# Reading mutations at a minibinder's interface with YslB

The surface covered by this binder lies on YslB, an uncharacterized protein from Bacillus subtilis. It is mostly helical, bordered by loops and a short stretch of strand, and it mixes nonpolar side chains with acidic and basic ones. The binder, a 78-residue miniprotein, lay across it with two helices.

Target sequence: MKSKFEASIDNLKEIEMNAYAYELIREIVLPDMLGQDYSSMMYWAGKHLARKFPLESWEEFPAFFEEAGWGTLTNVSAKKQELEFELEGPIISNRLKHQKEPCFQLEAGFIAEQIQLMNDQIAESYEQVKKRADKVVLTVKWDMKDPV

Starting binder sequence: GLTQKERNELFVRIQRAQEAKFAALADSIVARYDAEADDSDSEEKKAMLLMRKQVVLGLKAANAKQIQEMIDEFLRRN

Predicted complex (target, then binder):
Amino acid sequence: MKSKFEASIDNLKEIEMNAYAYELIREIVLPDMLGQDYSSMMYWAGKHLARKFPLESWEEFPAFFEEAGWGTLTNVSAKKQELEFELEGPIISNRLKHQKEPCFQLEAGFIAEQIQLMNDQIAESYEQVKKRADKVVLTVKWDMKDPV
Amino acid sequence: GLTQKERNELFVRIQRAQEAKFAALADSIVARYDAEADDSDSEEKKAMLLMRKQVVLGLKAANAKQIQEMIDEFLRRN
């Protein structure tokens, strides 16, 4: 059974808008509000968002990224305690071209929290910007030890 | 495998660890804002730092609240 909030968000998936509108918030408003702390705060914002939209498996990440307008996500490595993804697409290309220090910490935090919730293990993720390759690599790692 | 009680305890420990990590980050940022404000002659910069401090403190409180709600919900279900 879906909440009223979840139902209203689902309806928005059928509405299109310009990437410009998203980028105004993501790359101008939020960085101006947070200054040099934008990157670290966005990582935890990604975790906060994941808690509201828990997914059942990492195979669902590409579809969520498309629906959220975050770009095209492809899994390129899956190991026992590590997943690696590549993030590409027109929004990614544009951001890499025009931003001196592009930030993908929102996506990294989202992935880390999803994996943590799925595996009941602490997970952390990080981004590696590959400007020459026109992509971003997102890596998530988790461990089997109890948090202390 | 783990019993349900053991799974519940693990879930809670993981959530509390994540809360503690964000709280520590937030506290360090606030301390830096306080130090920068003490060192500045600019009233405009002081006002900006105060505003950002309040945003960070708000995010710390919001994260703690979300974590507690997740713990309460999880334990209610299990």
């Amino acid at each position: 059974m879906k909440s009223k909030f979840e139902a209203s968000i689902d309806n928005l998936k059928e509405i299109e808008m310009n990437a410009y509108a998203y980028e105004l918030i993501r790359e101008i408003v939020l960085p101006d509000m947070l200054g040099q702390d934008y990157s670290s705060m966005m990582y935890w914002a990604g975790k906060h968002l994941a808690r509201k939209f828990p997914l059942e498996s990492w195979e669902e990440f590409p579809a969520f990224f498309e629906e959220a307008g975050w770009g095209t996500l492809t899994n390129v490595s899956a190991k026992k305690q590590e997943l690696e993804f590549e993030l590409e697409g027109p929004i990614i290309s544009n951001r890499l071209k025009h931003q001196k220090e592009p930030c993908f910490q929102l996506e990294a935090g989202f992935i880390a929290e999803q994996i943590q919730l799925m595996n009941d293990q602490i997970a952390e993720s990080y981004e590696q910007v590959k400007k020459r390759a026109d992509k971003v690599v997102l890596t998530v790692k988790w461990d089997m030890k109890d948090p202390v | 495998g783990l019993t349900q009680k053991e799974r519940n305890e693990l879930f809670v420990r993981i959530q509390r660890a994540q809360e503690a990590k964000f709280a520590a980050l937030a506290d360090s940022i606030v301390a830096r804002y306080d130090a920068e404000a003490d060192d500045s002659d600019s009233e405009e910069k002081k006002a900006m730092l105060l505003m950002r401090k309040q945003v960070v403190l708000g995010l710390k409180a919001a994260n703690a609240k979300q974590i507690q709600e997740m713990i309460d919900e999880f334990l209610r279900r299990n």

All structures and binding outcomes described here were computed, not measured. Each mutant was made from and compared with the parent sequence, meaning the best design up to that point.

## Helix 1 along the target's helical face

The first mutant was Q18D, and its predicted binding was on par with that of the parent sequence. Binder Q18, in helix 1, rested against target W44 and hydrogen-bonded to target K47 and Q116. Aspartate kept the W44 contact and the Q116 bond and formed salt bridges with target K47 and R51. It also sat near the negative charge of target E113, which may have cancelled that gain. The mutation was not kept.

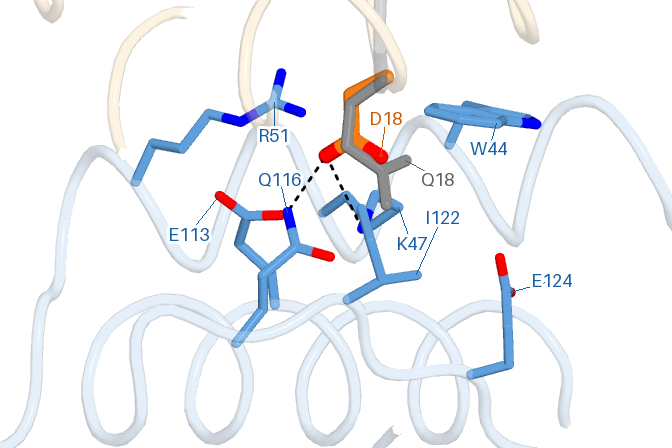
Q18D among target W44, K47, R51, E113 and Q116, with the old side chain gray, the new one orange and target residues blue. The close-ups each come from a single predicted structure, whose polar contacts are dashed; the description keeps to bonds found in a majority of the models.

In the Q18H mutant, the binder's modelled hold on the target was far weaker. Histidine lay against target W44, K47 and R51 and hydrogen-bonded to R51, but gave up the bonds to K47 and Q116. A rigid ring probably could not place its polar atoms where the flexible amide had.

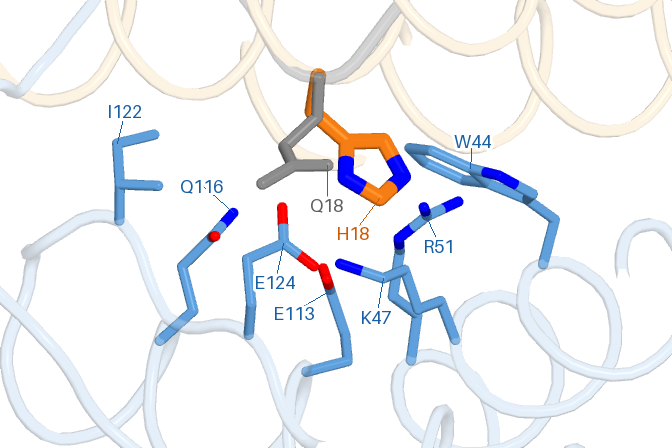
Q18H with target W44, K47, R51 and Q116.

The double mutation A17F/Y33R was predicted to be inconsequential and was set aside. Binder A17 had only grazed target I122, whereas phenylalanine reached both I122 and V148. Farther along helix 1, arginine replaced the tyrosine's hydrogen bond to target D37 with a salt bridge and bonded to the backbone of target L34. The added contacts brought no net benefit, though one mutation could have masked the other.

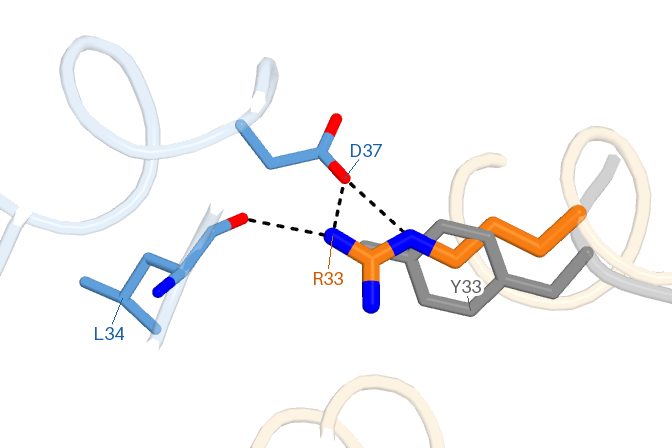
Y33R beside target L34 and D37.

The computed affinity of Q18Y/I29M trailed that of the parent sequence by a wide margin. Binder I29 had rested on target D37, and Q18 had bonded to target K47 and Q116. The mutant could not be placed reliably on the target, so its contacts were unknown. A bulky ring at position 18 was a plausible cause, given Q18H, but the methionine could not be excluded.

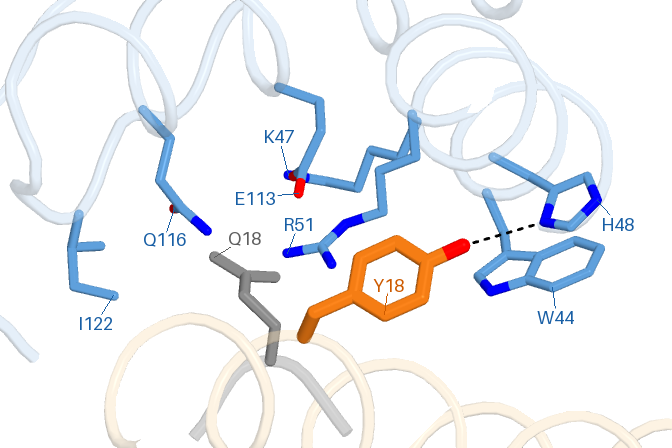
Q18Y with target W44, K47, H48, R51 and Q116.

## The flanks of the central patch

For I14L, predicted affinity fell slightly. Binder I14, in helix 1, nestled against target Q116 and the loop residues D120, Q121 and I122. Leucine kept most of this, trading Q121 for target V148. The two side chains are equal in size but branch at different points, so the small cost may have reflected shape.

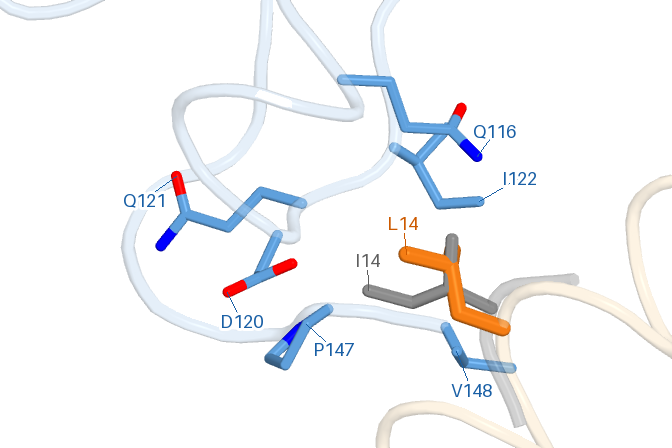
I14L among target Q116, D120, Q121, I122 and V148.

Next came L25S/I67T, whose modelled binding was weaker than that of the parent sequence. Binder L25 in helix 1 had covered target M41, while the small, polar serine found no lasting partner. In helix 2, threonine turned a glancing contact with target R51 into a hydrogen bond. Elsewhere, binder Q18 lost its bond to target K47. Lost nonpolar bulk may have outweighed the new bond, although neither mutation was tested alone.

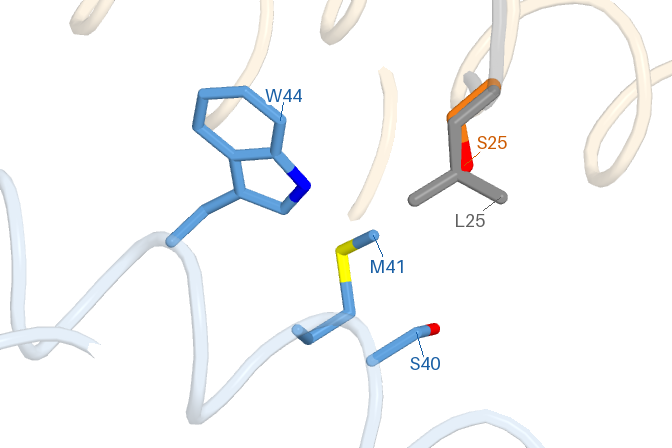
L25S near target S40, M41 and W44.

With K21H, the binder's predicted hold was essentially unchanged, and the parent sequence stayed. The helix 1 lysine had lain along target W44 and formed a salt bridge with target E124, which histidine merely brushed. That salt bridge apparently contributed little, as is common for charge pairs that compete with water.

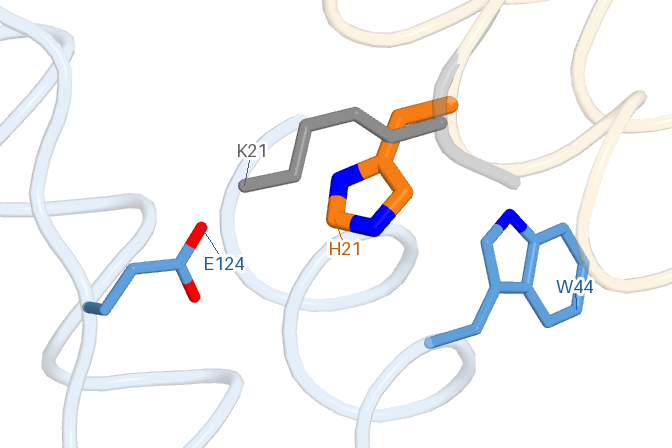
K21H beside target W44 and E124.

## Around target Q36 and its neighbors

The computed verdict on R32T was detrimental. Binder R32, late in helix 1, had lain against target Q36, hydrogen-bonded to it and paired with target D37. Short, neutral threonine scarcely reached Q36. The Q36 hydrogen bond had also vanished in mutants that fared as well as the parent sequence, so the lost salt bridge or packing was the likelier cause.

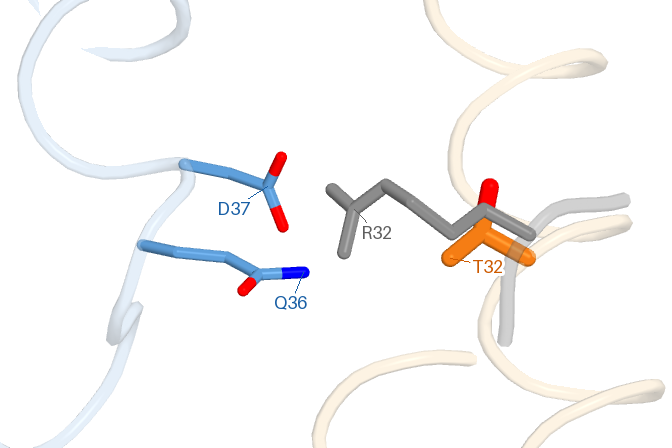
R32T with target Q36 and D37.

The affinity predicted for F22V/R52Y lagged far behind that of the parent sequence. Binder F22 in helix 1 had sat on target M41 and W44, while R52 in helix 2 had bonded to the backbone of target D32 and M33 and touched L34. No trustworthy arrangement emerged for the mutant. Valine offers less nonpolar surface than phenylalanine, and tyrosine cannot match arginine's hydrogen-bond donors, so either change could have been responsible.

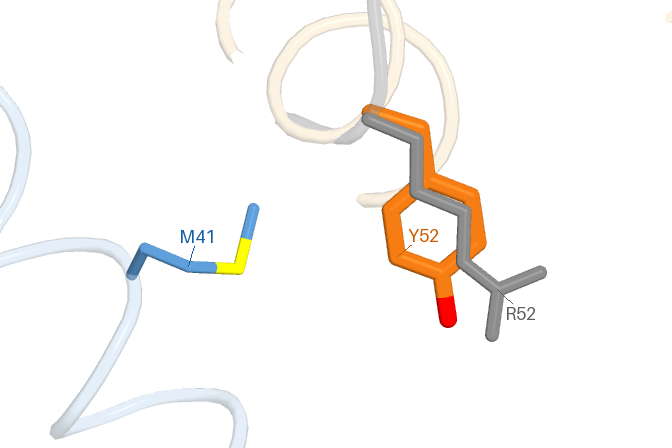
R52Y near target M41, with the old binder laid onto the new pose.

## Facing the target's D120 loop and tail

For I14L/K65E, expected affinity fell. Leucine this time retained all the isoleucine's partners and added target V148. Binder position 65, in helix 2, made no persistent target contact with either charge. Hydrogen bonds were lost between binder Q18 and target K47, and between binder Q66 and the side chain of target H48. Since I14L alone had cost only a little, K65E probably added to the loss, by a route its own contacts did not reveal.

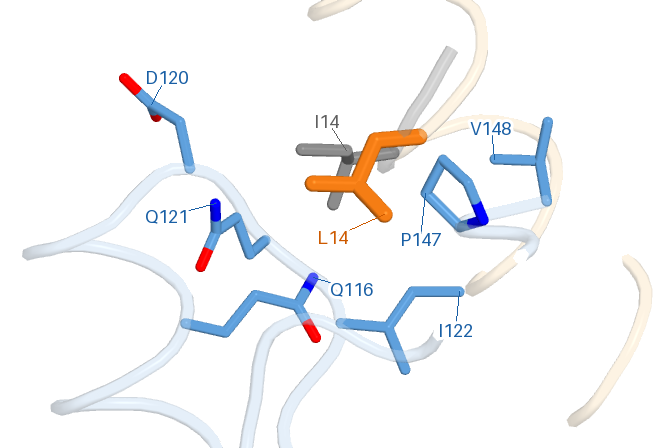
I14L with target Q116, D120, Q121, I122 and V148.

The next mutant, L10R, was predicted to bind more strongly than the parent sequence. Leucine, early in helix 1, had touched P147 in the target's tail. Arginine instead lay against target D120 and formed a salt bridge with it. A long, positive side chain seemed a better match for this acidic loop, and L10R was carried forward into the parent sequence.

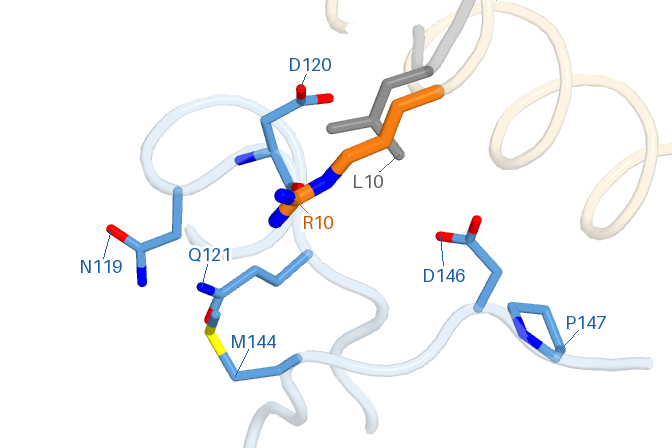
L10R among target D120, Q121, D146 and P147.

## Around target W44, Q116 and I122

In Q18N/F22L, the binder's computed hold on the target was weaker. Asparagine, a carbon shorter than glutamine, still touched target W44 but bonded to target E113 in place of K47 and Q116. Leucine at binder position 22 kept W44 and lost target M41. Both side chains had shrunk, and either loss of reach could have mattered.

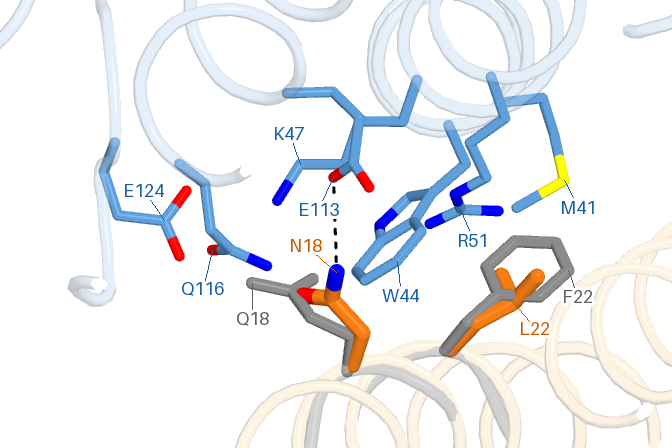
Q18N/F22L with target M41, W44, K47, E113 and Q116.

Q15M/L59A was predicted to be beneficial. Binder Q15 in helix 1 had skimmed target E113 and Q116, and methionine added equally light contacts with R51 and L117. In helix 2, L59 had hardly met target M41, whereas alanine sat against target W44. Binder V56 gained contact with target M41 as binder L25 lost it, and binder M70 reached target L117. The smaller residue may have let helix 2 settle closer, but neither mutation could be credited alone. Both joined the parent sequence.

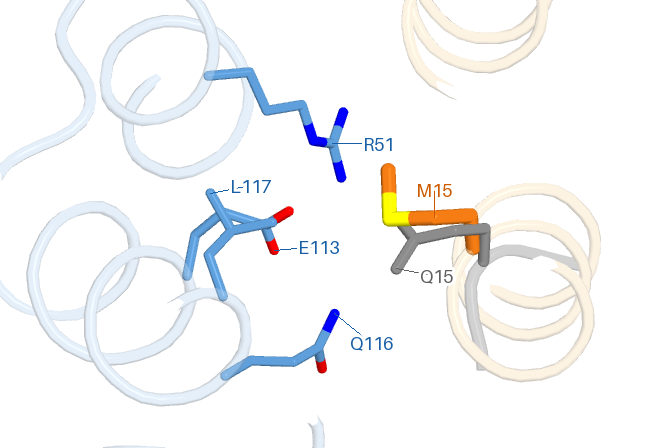
Q15M near target R51, E113, Q116 and L117.

The modelled affinity of Q18H/Y33L was far below that of the updated parent sequence. Histidine hydrogen-bonded to target K47, R51 and E113, yet again missed Q116. Binder Y33 had touched and bonded to target D37, while leucine made no stable contact. Q18H had been very damaging by itself and could have explained this result, leaving the cost of Y33L uncertain.

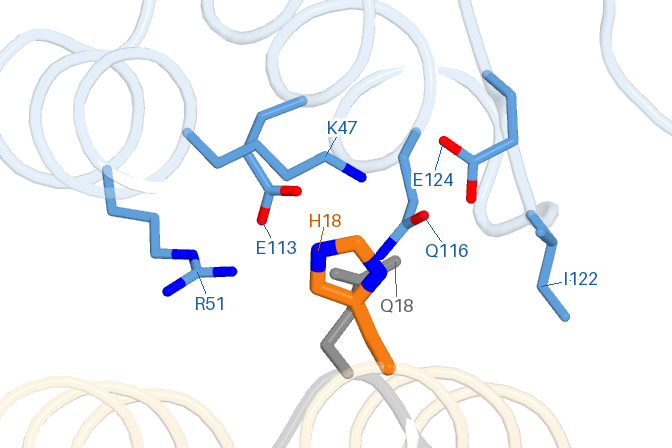
Q18H among target K47, R51, E113 and Q116.

For E6Q/A17Y, predicted affinity rose slightly, and both mutations were kept. Binder position 6, early in helix 1, had no consistent partner before or after. Tyrosine at position 17 rested on target I122, where alanine had made no lasting contact. This packing may have helped, but phenylalanine had reached I122 without net gain in A17F/Y33R, and removing a negative charge at position 6 could also have contributed.

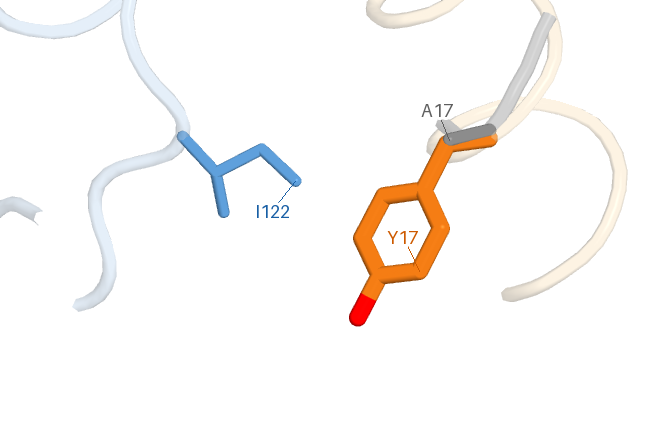
A17Y beside target I122.

## The interface as a whole

The best design carried E6Q/L10R/Q15M/A17Y/L59A. It was predicted to bind far better than the starting sequence, with a confidently modelled interface.

Final binder sequence: GLTQKQRNERFVRIMRYQEAKFAALADSIVARYDAEADDSDSEEKKAMLLMRKQVVLGAKAANAKQIQEMIDEFLRRN

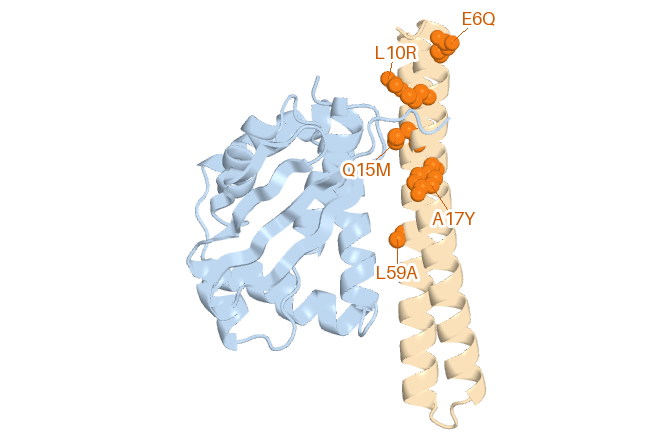
The final complex, with the target pale blue, the binder pale orange and side chains that differ from the start as orange spheres.

The predictions favored a binder with arginines at positions 10 and 32, paired with target D120 and D37 at opposite ends of the site. Between them, binder position 18 did best with glutamine or aspartate, the residues that bonded to both K47 and Q116 of the target. Isoleucine was slightly preferred to leucine at position 14, and F22 covered target M41 and W44. On helix 2, binder R52 held the target's backbone, while N63, Q66, I67 and M70 gathered around target R51, though none of these was tested alone. Methionine at 15 with alanine at 59 was favored as a pair, as was, more modestly, glutamine at 6 with tyrosine at 17.

The predictions argued against rings at binder position 18 and a short, neutral residue at 32. They also disfavored combinations that shrank F22 or L25, replaced R52 or made position 65 acidic. On this surface, reaching particular partners appeared to matter more than simply adding contacts.